# Mutations in a minibinder against ParE

The target is plasmid stabilization protein ParE.

Target sequence: MRIVWTVCARQKRDQAIEYVAQESLRPAFNQLNEIELQADRLLEHPNMGRPGKIRGTRELVIRHTPFIIGCRVKGDVVQIVRFLHGAQNR

Starting binder sequence: NPEDKKILSEEEIKAIVKEQEELLKELKKIFEERRKDSEDSAYIGRLAVKIHIKNAKKLIKRAEISGSEEGKKKLEEILLELKELLKQ

A model of the two together, with the target as the first chain:
């Protein structure tokens, strides 16, 4: 089983991290590391998190960050399809 | 940002250089580990290097306006290492 980020979700992640980095580099690095480490848990626990707003998806709140990722299992792939800030009502 | 143009003492600049050296060590470790795991991990590693480069350029300017030639030189060495990582 492997993790794949959609183009849209990857772009949203990168934009968010670049925005944080404008204020402070250390938090941007810490948040980027948390996202990758916690997303990697989906390899062992692909159904972790809570039911997502879109049917067939799950939402994983990334601890120690304001971010949420939305994912789904598609064959042998965990596909990350959404990336958003927790204050966004989406 | 007014804080980006503030004149810093030599001790403040030394602390900044030490922090940037520690961040560079962490980044090298993360970059190498992530390149082994997946293509997206390599992409994330490159992003982290790019944001570190932007920050290093800011700090070089602060060292320059603060009159610290040694601080500027050390930060420029860090910038060169970051650029080399990005070429990998």
């Amino acid at each position: 089983m492997r993790i794949v980020w959609t183009v849209c979700a990857r772009q949203k992640r990168d934009q968010a991290i670049e925005y944080v980095a404008q204020e402070s580099l250390r938090p941007a690095f810490n948040q980027l590391n948390e996202i990758e480490l916690q997303a990697d848990r989906l390899l062992e626990h692909p159904n972790m998190g809570r039911p997502g707003k879109i049917r067939g998806t799950r939402e994983l709140v990334i601890r120690h960050t304001p971010f949420i990722i939305g994912c789904r299992v598609k064959g042998d792939v965990v596909q990350i399809v959404r990336f958003l800030h927790g204050a966004q009502n989406r | 940002n007014p804080e980006d143009k503030k004149i810093l003492s030599e001790e403040e600049i030394k602390a900044i250089v030490k922090e940037q050296e520690e961040l560079l060590k962490e980044l090298k470790k993360i970059f190498e580990e992530r390149r082994k795991d997946s293509e997206d991990s390599a992409y994330i590693g490159r992003l982290a290097v790019k944001i570190h480069i932007k920050n290093a350029k800011k700090l070089i300017k602060r060292a320059e306006i603060s009159g610290s030639e040694e601080g500027k030189k050390k930060l420029e060495e860090i910038l060169l290492e970051l650029k080399e990582l990005l070429k990998q």

All structures and effects on binding described here are computed rather than measured.

1. In which direction does affinity move with D40E, given that binder D40 forms salt bridges with target R10 and R13 and both packs against and hydrogen-bonds to target W5? Predicted affinity moves sharply upward, and the mutation is carried forward. E40 loses the hydrogen bond but keeps the other contacts, while binder I51 gains contact with target E18. The longer side chain probably brings its negative charge to the arginines with less strain.

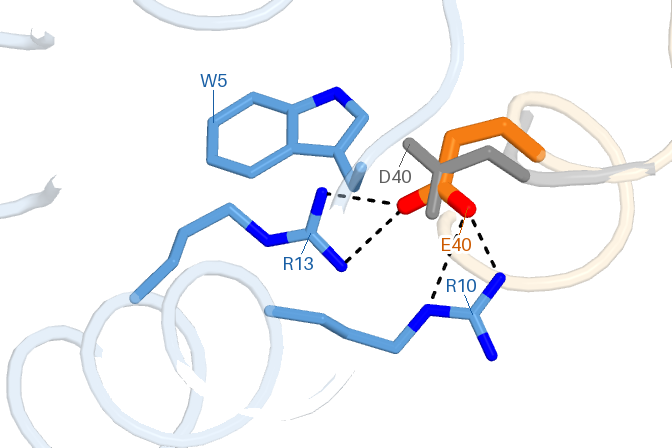
D40E beside target W5, R10 and R13, with the old side chain in gray, the new one in orange and target residues in blue. In every panel, a dashed line is a polar contact in that particular model; the text counts only contacts that most of the models share.

2. Binder H52 rests against target L25 and F29, and binder N55 against L25. What is the binding outcome of H52M with N55K? Predicted binding is essentially unchanged, so neither mutation is kept. M52 touches only F29, and K55 still touches L25. Methionine and the hydrocarbon stem of lysine may be adequate substitutes on this hydrophobic patch.

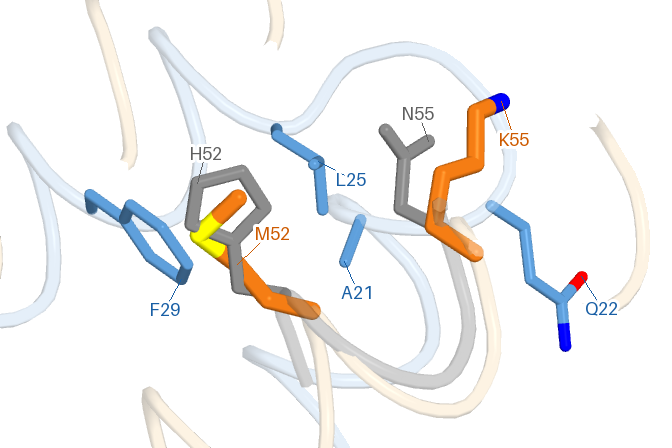
H52M and N55K with target A21, Q22, L25 and F29.

3. Binder S41 hydrogen-bonds to target E36, and binder N55 lies against target L25. How would S41A with N55M change engagement? The pair strengthens predicted engagement, and both mutations are kept. A41 only grazes E36, while M55 stays on L25. Binder E22 gains a salt bridge to target R26, and binder L23 and L27 meet target F29. Methionine plausibly suits a leucine neighbor better than asparagine does, but neither mutation can be credited alone.

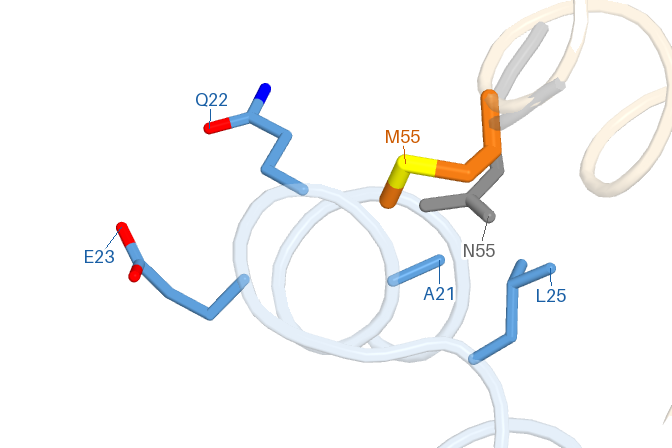
N55M with target A21, Q22, E23 and L25.

4. Binder E19 brushes target R26, and binder E26 forms a salt bridge with it. Is a candidate with E19Q and E26R at least as good as the best design so far? No, it is predicted to fall far short. Q19 makes no lasting contact. The new arginine hydrogen-bonds to target N30 but sits near target R26, which also loses its bridge to binder E22. Replacing attraction with repulsion is the likeliest cause.

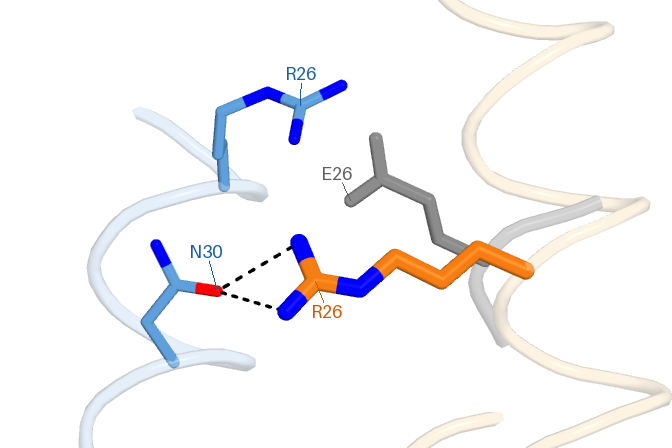
Binder mutation E26R with target R26 and N30.

5. Binder L23 touches target L25, R26 and F29, while binder I51 touches target E18 and L25. Do L23Y and I51W bring stronger binding? No, modelled binding weakens greatly. Y23 gives up F29 and hydrogen-bonds to the R26 backbone, and W51 lies against target I17, E18, A21 and L32. Binder L47 and H52 lose contact with target L32 and F29, respectively, suggesting that one or both bulky rings disturb the neighboring packing.

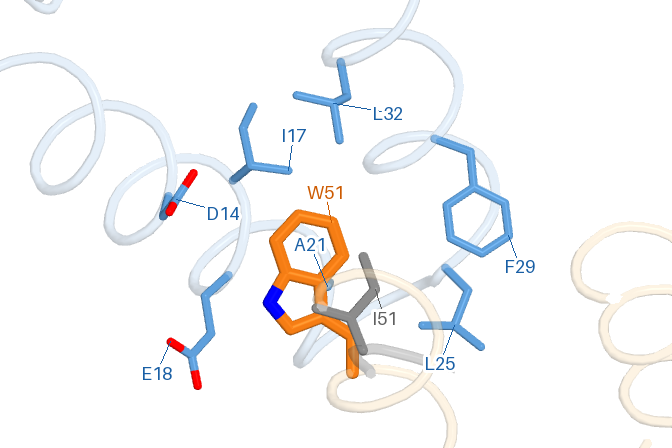
I51W among target residues including I17, E18, A21 and L32.

6. Binder F31 contacts target F29, L32 and N33, and binder I44 contacts target R13, L32 and E36. Which way does affinity move with F31N and I44E? Computed affinity stays about level, and the pair is set aside. N31 has no stable partner. E44 retains the isoleucine's contacts and adds a salt bridge to R13, though it lies near the like charge of E36. The gain may offset the losses.

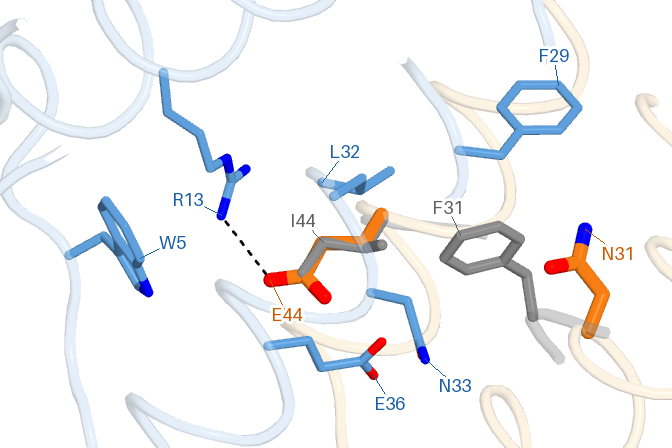
F31N and I44E with target R13, F29, L32, N33 and E36.

7. Binder I30 sits against target N33, and binder M55 against target L25. How is binding best characterized after I30K with M55K? It is predicted to be about the same, so neither is adopted. K30 skims target N33 and E36, and K55 remains on L25. Lysine's long stem may again stand in for a hydrophobic side chain at position 55.

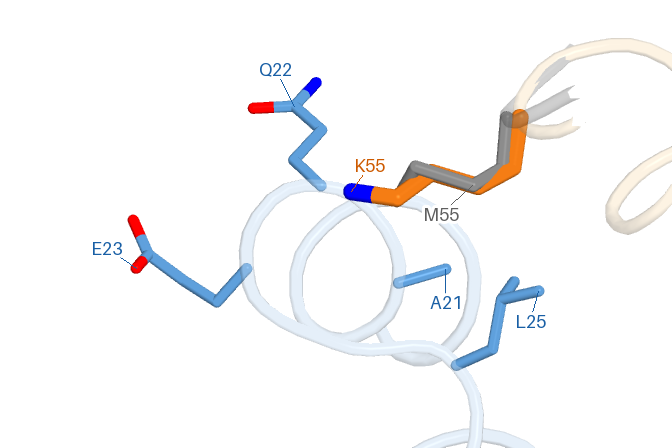
M55K with target A21, Q22, E23 and L25.

8. Binder F31 meets target F29, L32 and N33, while binder H52 meets target L25 and F29. What would F31Y with H52R do to engagement? The pair severely weakens predicted engagement. No reliable arrangement of the complex emerges, so contacts cannot explain the result. An added hydroxyl or a large charged group may fit poorly around F29, but their effects cannot be separated.

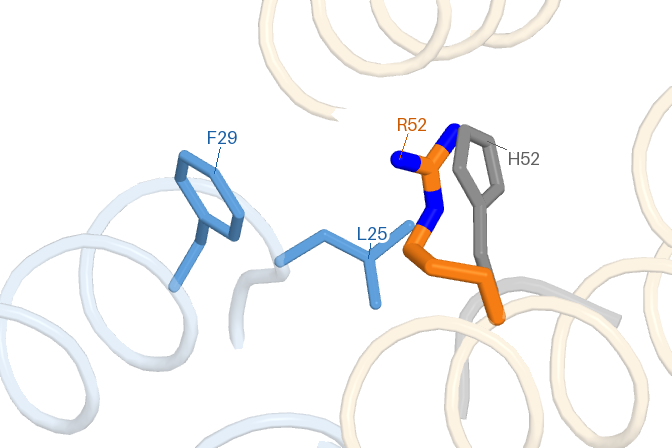
H52R with target L25 and F29.

9. Binder E40 lies against target W5 and pairs with target R10 and R13. Does E40K clear the bar set by the best design so far? No, its predicted binding falls far below it, and the binder cannot be placed with confidence. Reversing the charge presumably removes the salt bridges and leaves lysine repelled by the arginines.

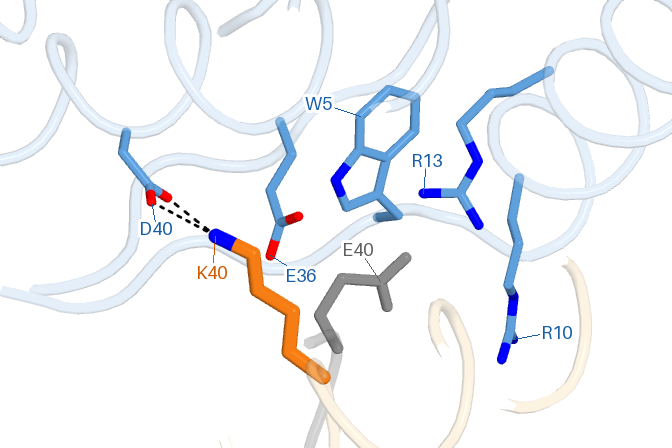
E40K with target W5, R10, R13, E36 and D40.

10. Binder E26 pairs with target R26, whereas binder K54 has no consistent target contact. Does E26K with K54R produce stronger binding? No, binding is expected to be much weaker. R54 gains a salt bridge to target E18, but K26 faces the positive charge of target R26, and binder L23 and L27 leave target F29. The resemblance to the E26R candidate points to charge reversal at position 26 as the problem.

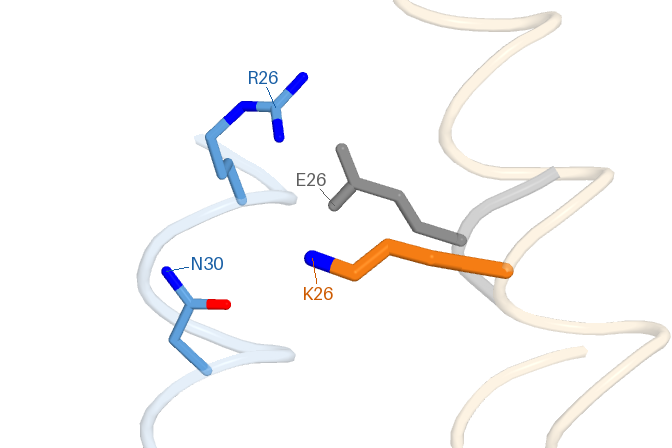
E26K with target R26 and N30.

11. Binder Q20 makes only glancing contact with target L25. Where does affinity go with Q20L? Predicted affinity goes steeply downward. L20 still only grazes L25. Binder E19 replaces binder E22 in a salt bridge to target R26, and binder E26 and I30 gain contact with target F29. This hints at a shift of the binder's first helix, but the contacts do not explain so large a loss.

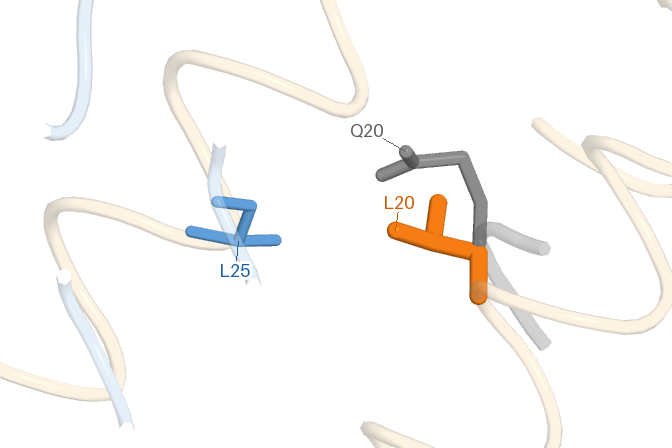
Q20L with target L25.

12. Binder H52 touches target L25 and F29, and binder M55 also touches L25. What binding outcome follows from H52Q with M55K? Modelled binding is impaired. Both new residues reach L25, but position 52 loses F29. Since lysine at 55 appears in two neutral candidates, one with an M52 that keeps F29, the lost aromatic contact is the more likely cause.

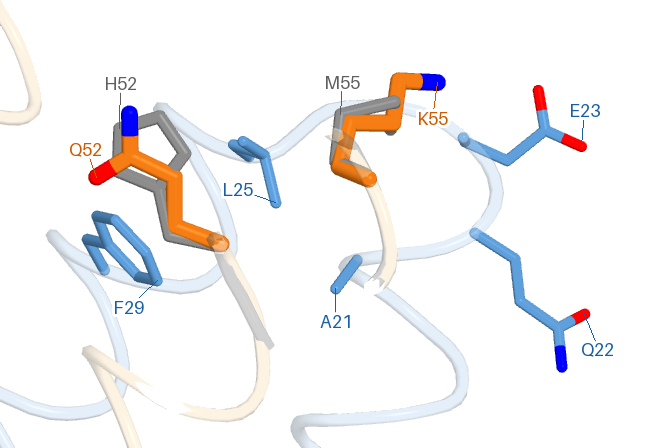
H52Q and M55K with target A21, Q22, E23, L25 and F29.

13. Binder Y43 lies against target R10 and D14, hydrogen-bonding to the latter, and binder I44 touches target R13, L32 and E36. How would Y43R with I44V alter engagement? Predicted engagement is left much as it was, and neither is kept. R43 stays against R10 despite their like charges but loses D14, and V44 loses R13. Binder L47 gains target I17, though the contacts do not clearly explain why the losses are tolerated.

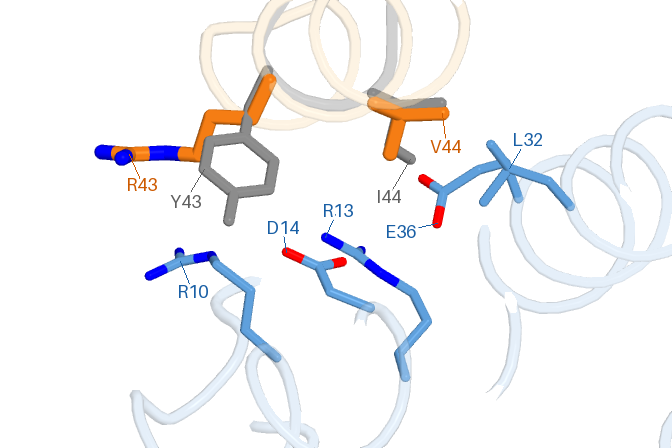
Y43R and I44V with target R10, R13, D14, L32 and E36.

14. Binder E26 bridges to target R26, and binder L27 rests on target F29. Does E26L with L27K at least match the best design so far? No, it falls short in the prediction. K27 still reaches F29, but L26 makes no lasting contact, while binder E19 picks up a bridge to R26. The drop is smaller than in the E26R and E26K candidates, consistent with removal of the charge costing less than reversal, although each includes a second mutation.

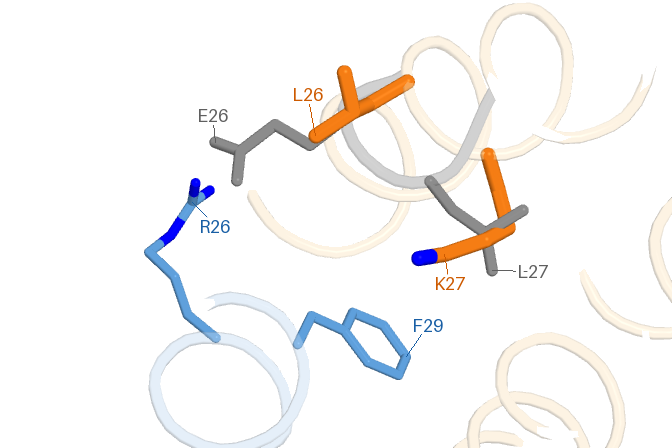
E26L and L27K with target R26 and F29.

15. Binder E40 contacts target W5 and forms salt bridges with target R10 and R13. Does E40W bring about stronger binding? No, computed binding weakens drastically, and no dependable bound structure results. Tryptophan cannot replace the salt bridges and may be too bulky. Together with E40K, this suggests that the site needs a negative charge.

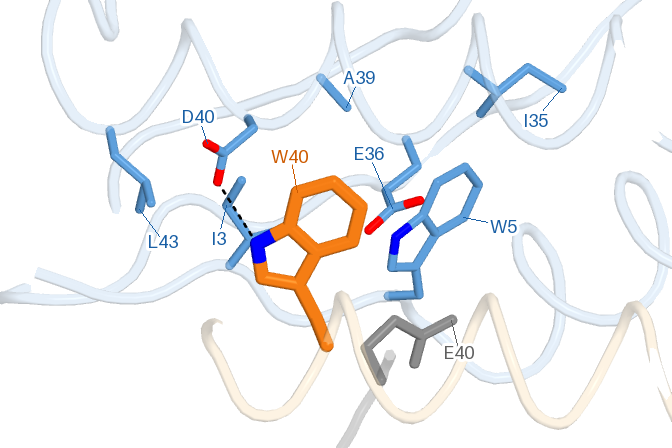
E40W among target residues including I3, W5, I35, E36 and D40.

16. Binder E22 forms a salt bridge with target R26. In which direction does E22D move affinity? Predicted affinity stays roughly put, and glutamate is retained. The shorter aspartate hardly reaches R26. This bridge appears dispensable, perhaps because binder E26 still pairs with the same arginine.

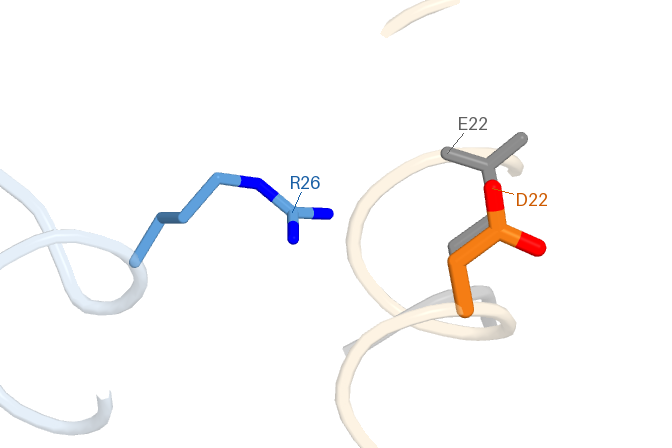
E22D with target R26.

17. Binder D37 has no persistent target contact, and binder K58 hydrogen-bonds to the backbone of target Q22. What is the binding outcome of D37K with K58R? Predicted binding improves, and both are carried forward. K37 forms salt bridges with target E36 and D40, and R58 keeps the backbone bond. Binder E22 loses target R26, and binder L23 and L27 lose target F29. A positive charge beside the acidic patch probably outweighs these losses, although D37K is not tested alone.

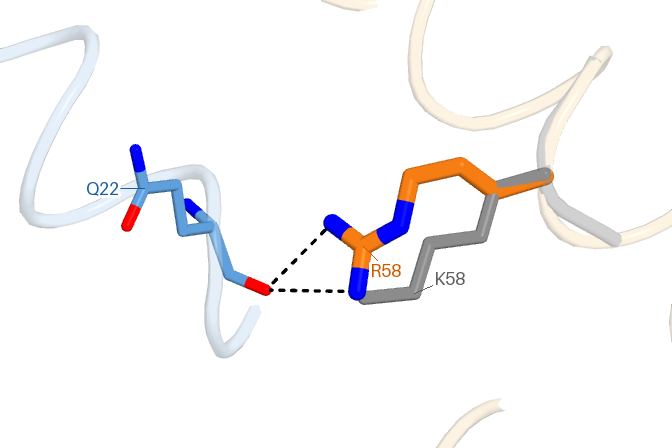
K58R with target Q22.

18. Binder E32 has no regular partner on the target. How would E32K change engagement? It leaves modelled engagement about the same and is not kept. K32 also lacks a partner, although binder R34 gains a hydrogen bond to target N33. Position 32 is probably too far from the target for its charge to matter.

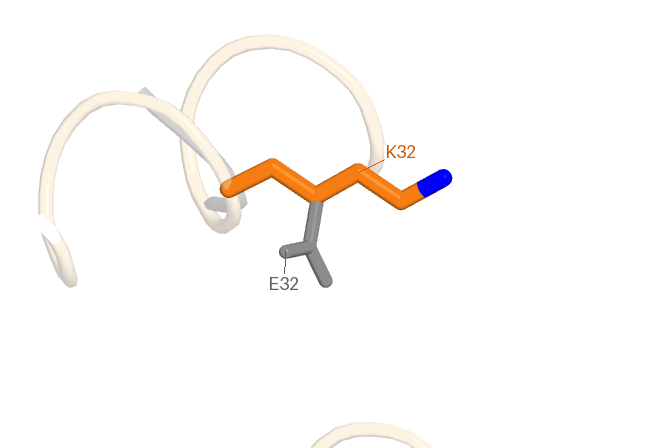
E32K, with no target residue close enough to be drawn.

The best design overall is candidate 17, which carries D37K, D40E, S41A, N55M and K58R. It is predicted to bind far better than the starting design, and its interface is modelled with confidence.

Final binder sequence: NPEDKKILSEEEIKAIVKEQEELLKELKKIFEERRKKSEEAAYIGRLAVKIHIKMAKRLIKRAEISGSEEGKKKLEEILLELKELLKQ

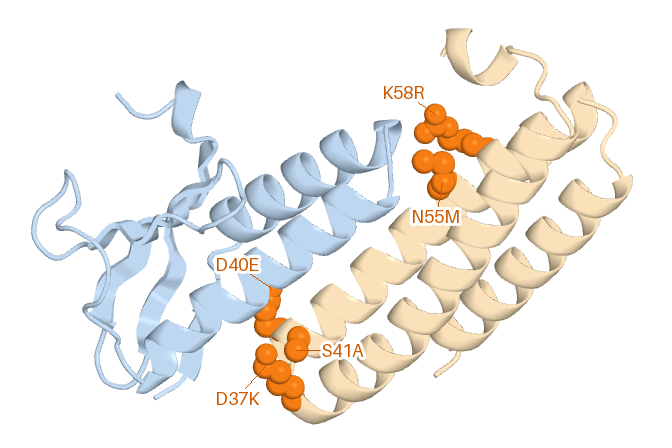
The final complex, with the target in pale blue, the binder in pale orange and side chains that differ from the start as orange spheres.

The predictions most clearly favor glutamate at binder position 40, against target W5, R10 and R13. Aspartate, lysine and tryptophan all fare far worse there. Paired mutations suggest two further charge matches: an acid at binder position 26 facing target R26, and a base at position 37 facing target E36 and D40, alongside the salt bridge from binder R34 to E36.

Around target L25 and F29, the predictions favor moderately sized side chains that can pack on a hydrophobic surface, supplied by binder L23, A48, I51, H52 and M55. Binder Y43, I44 and L47 cover the region around target R10, R13, D14 and L32, with some freedom at 43 and 44, and binder R58 reaches the backbone of target Q22.

The predictions argue against a positive charge at binder position 26 or 40 and against leucine in place of binder Q20. They also disfavor large aromatics at 23 and 51 together and, less certainly, glutamine or arginine at 52.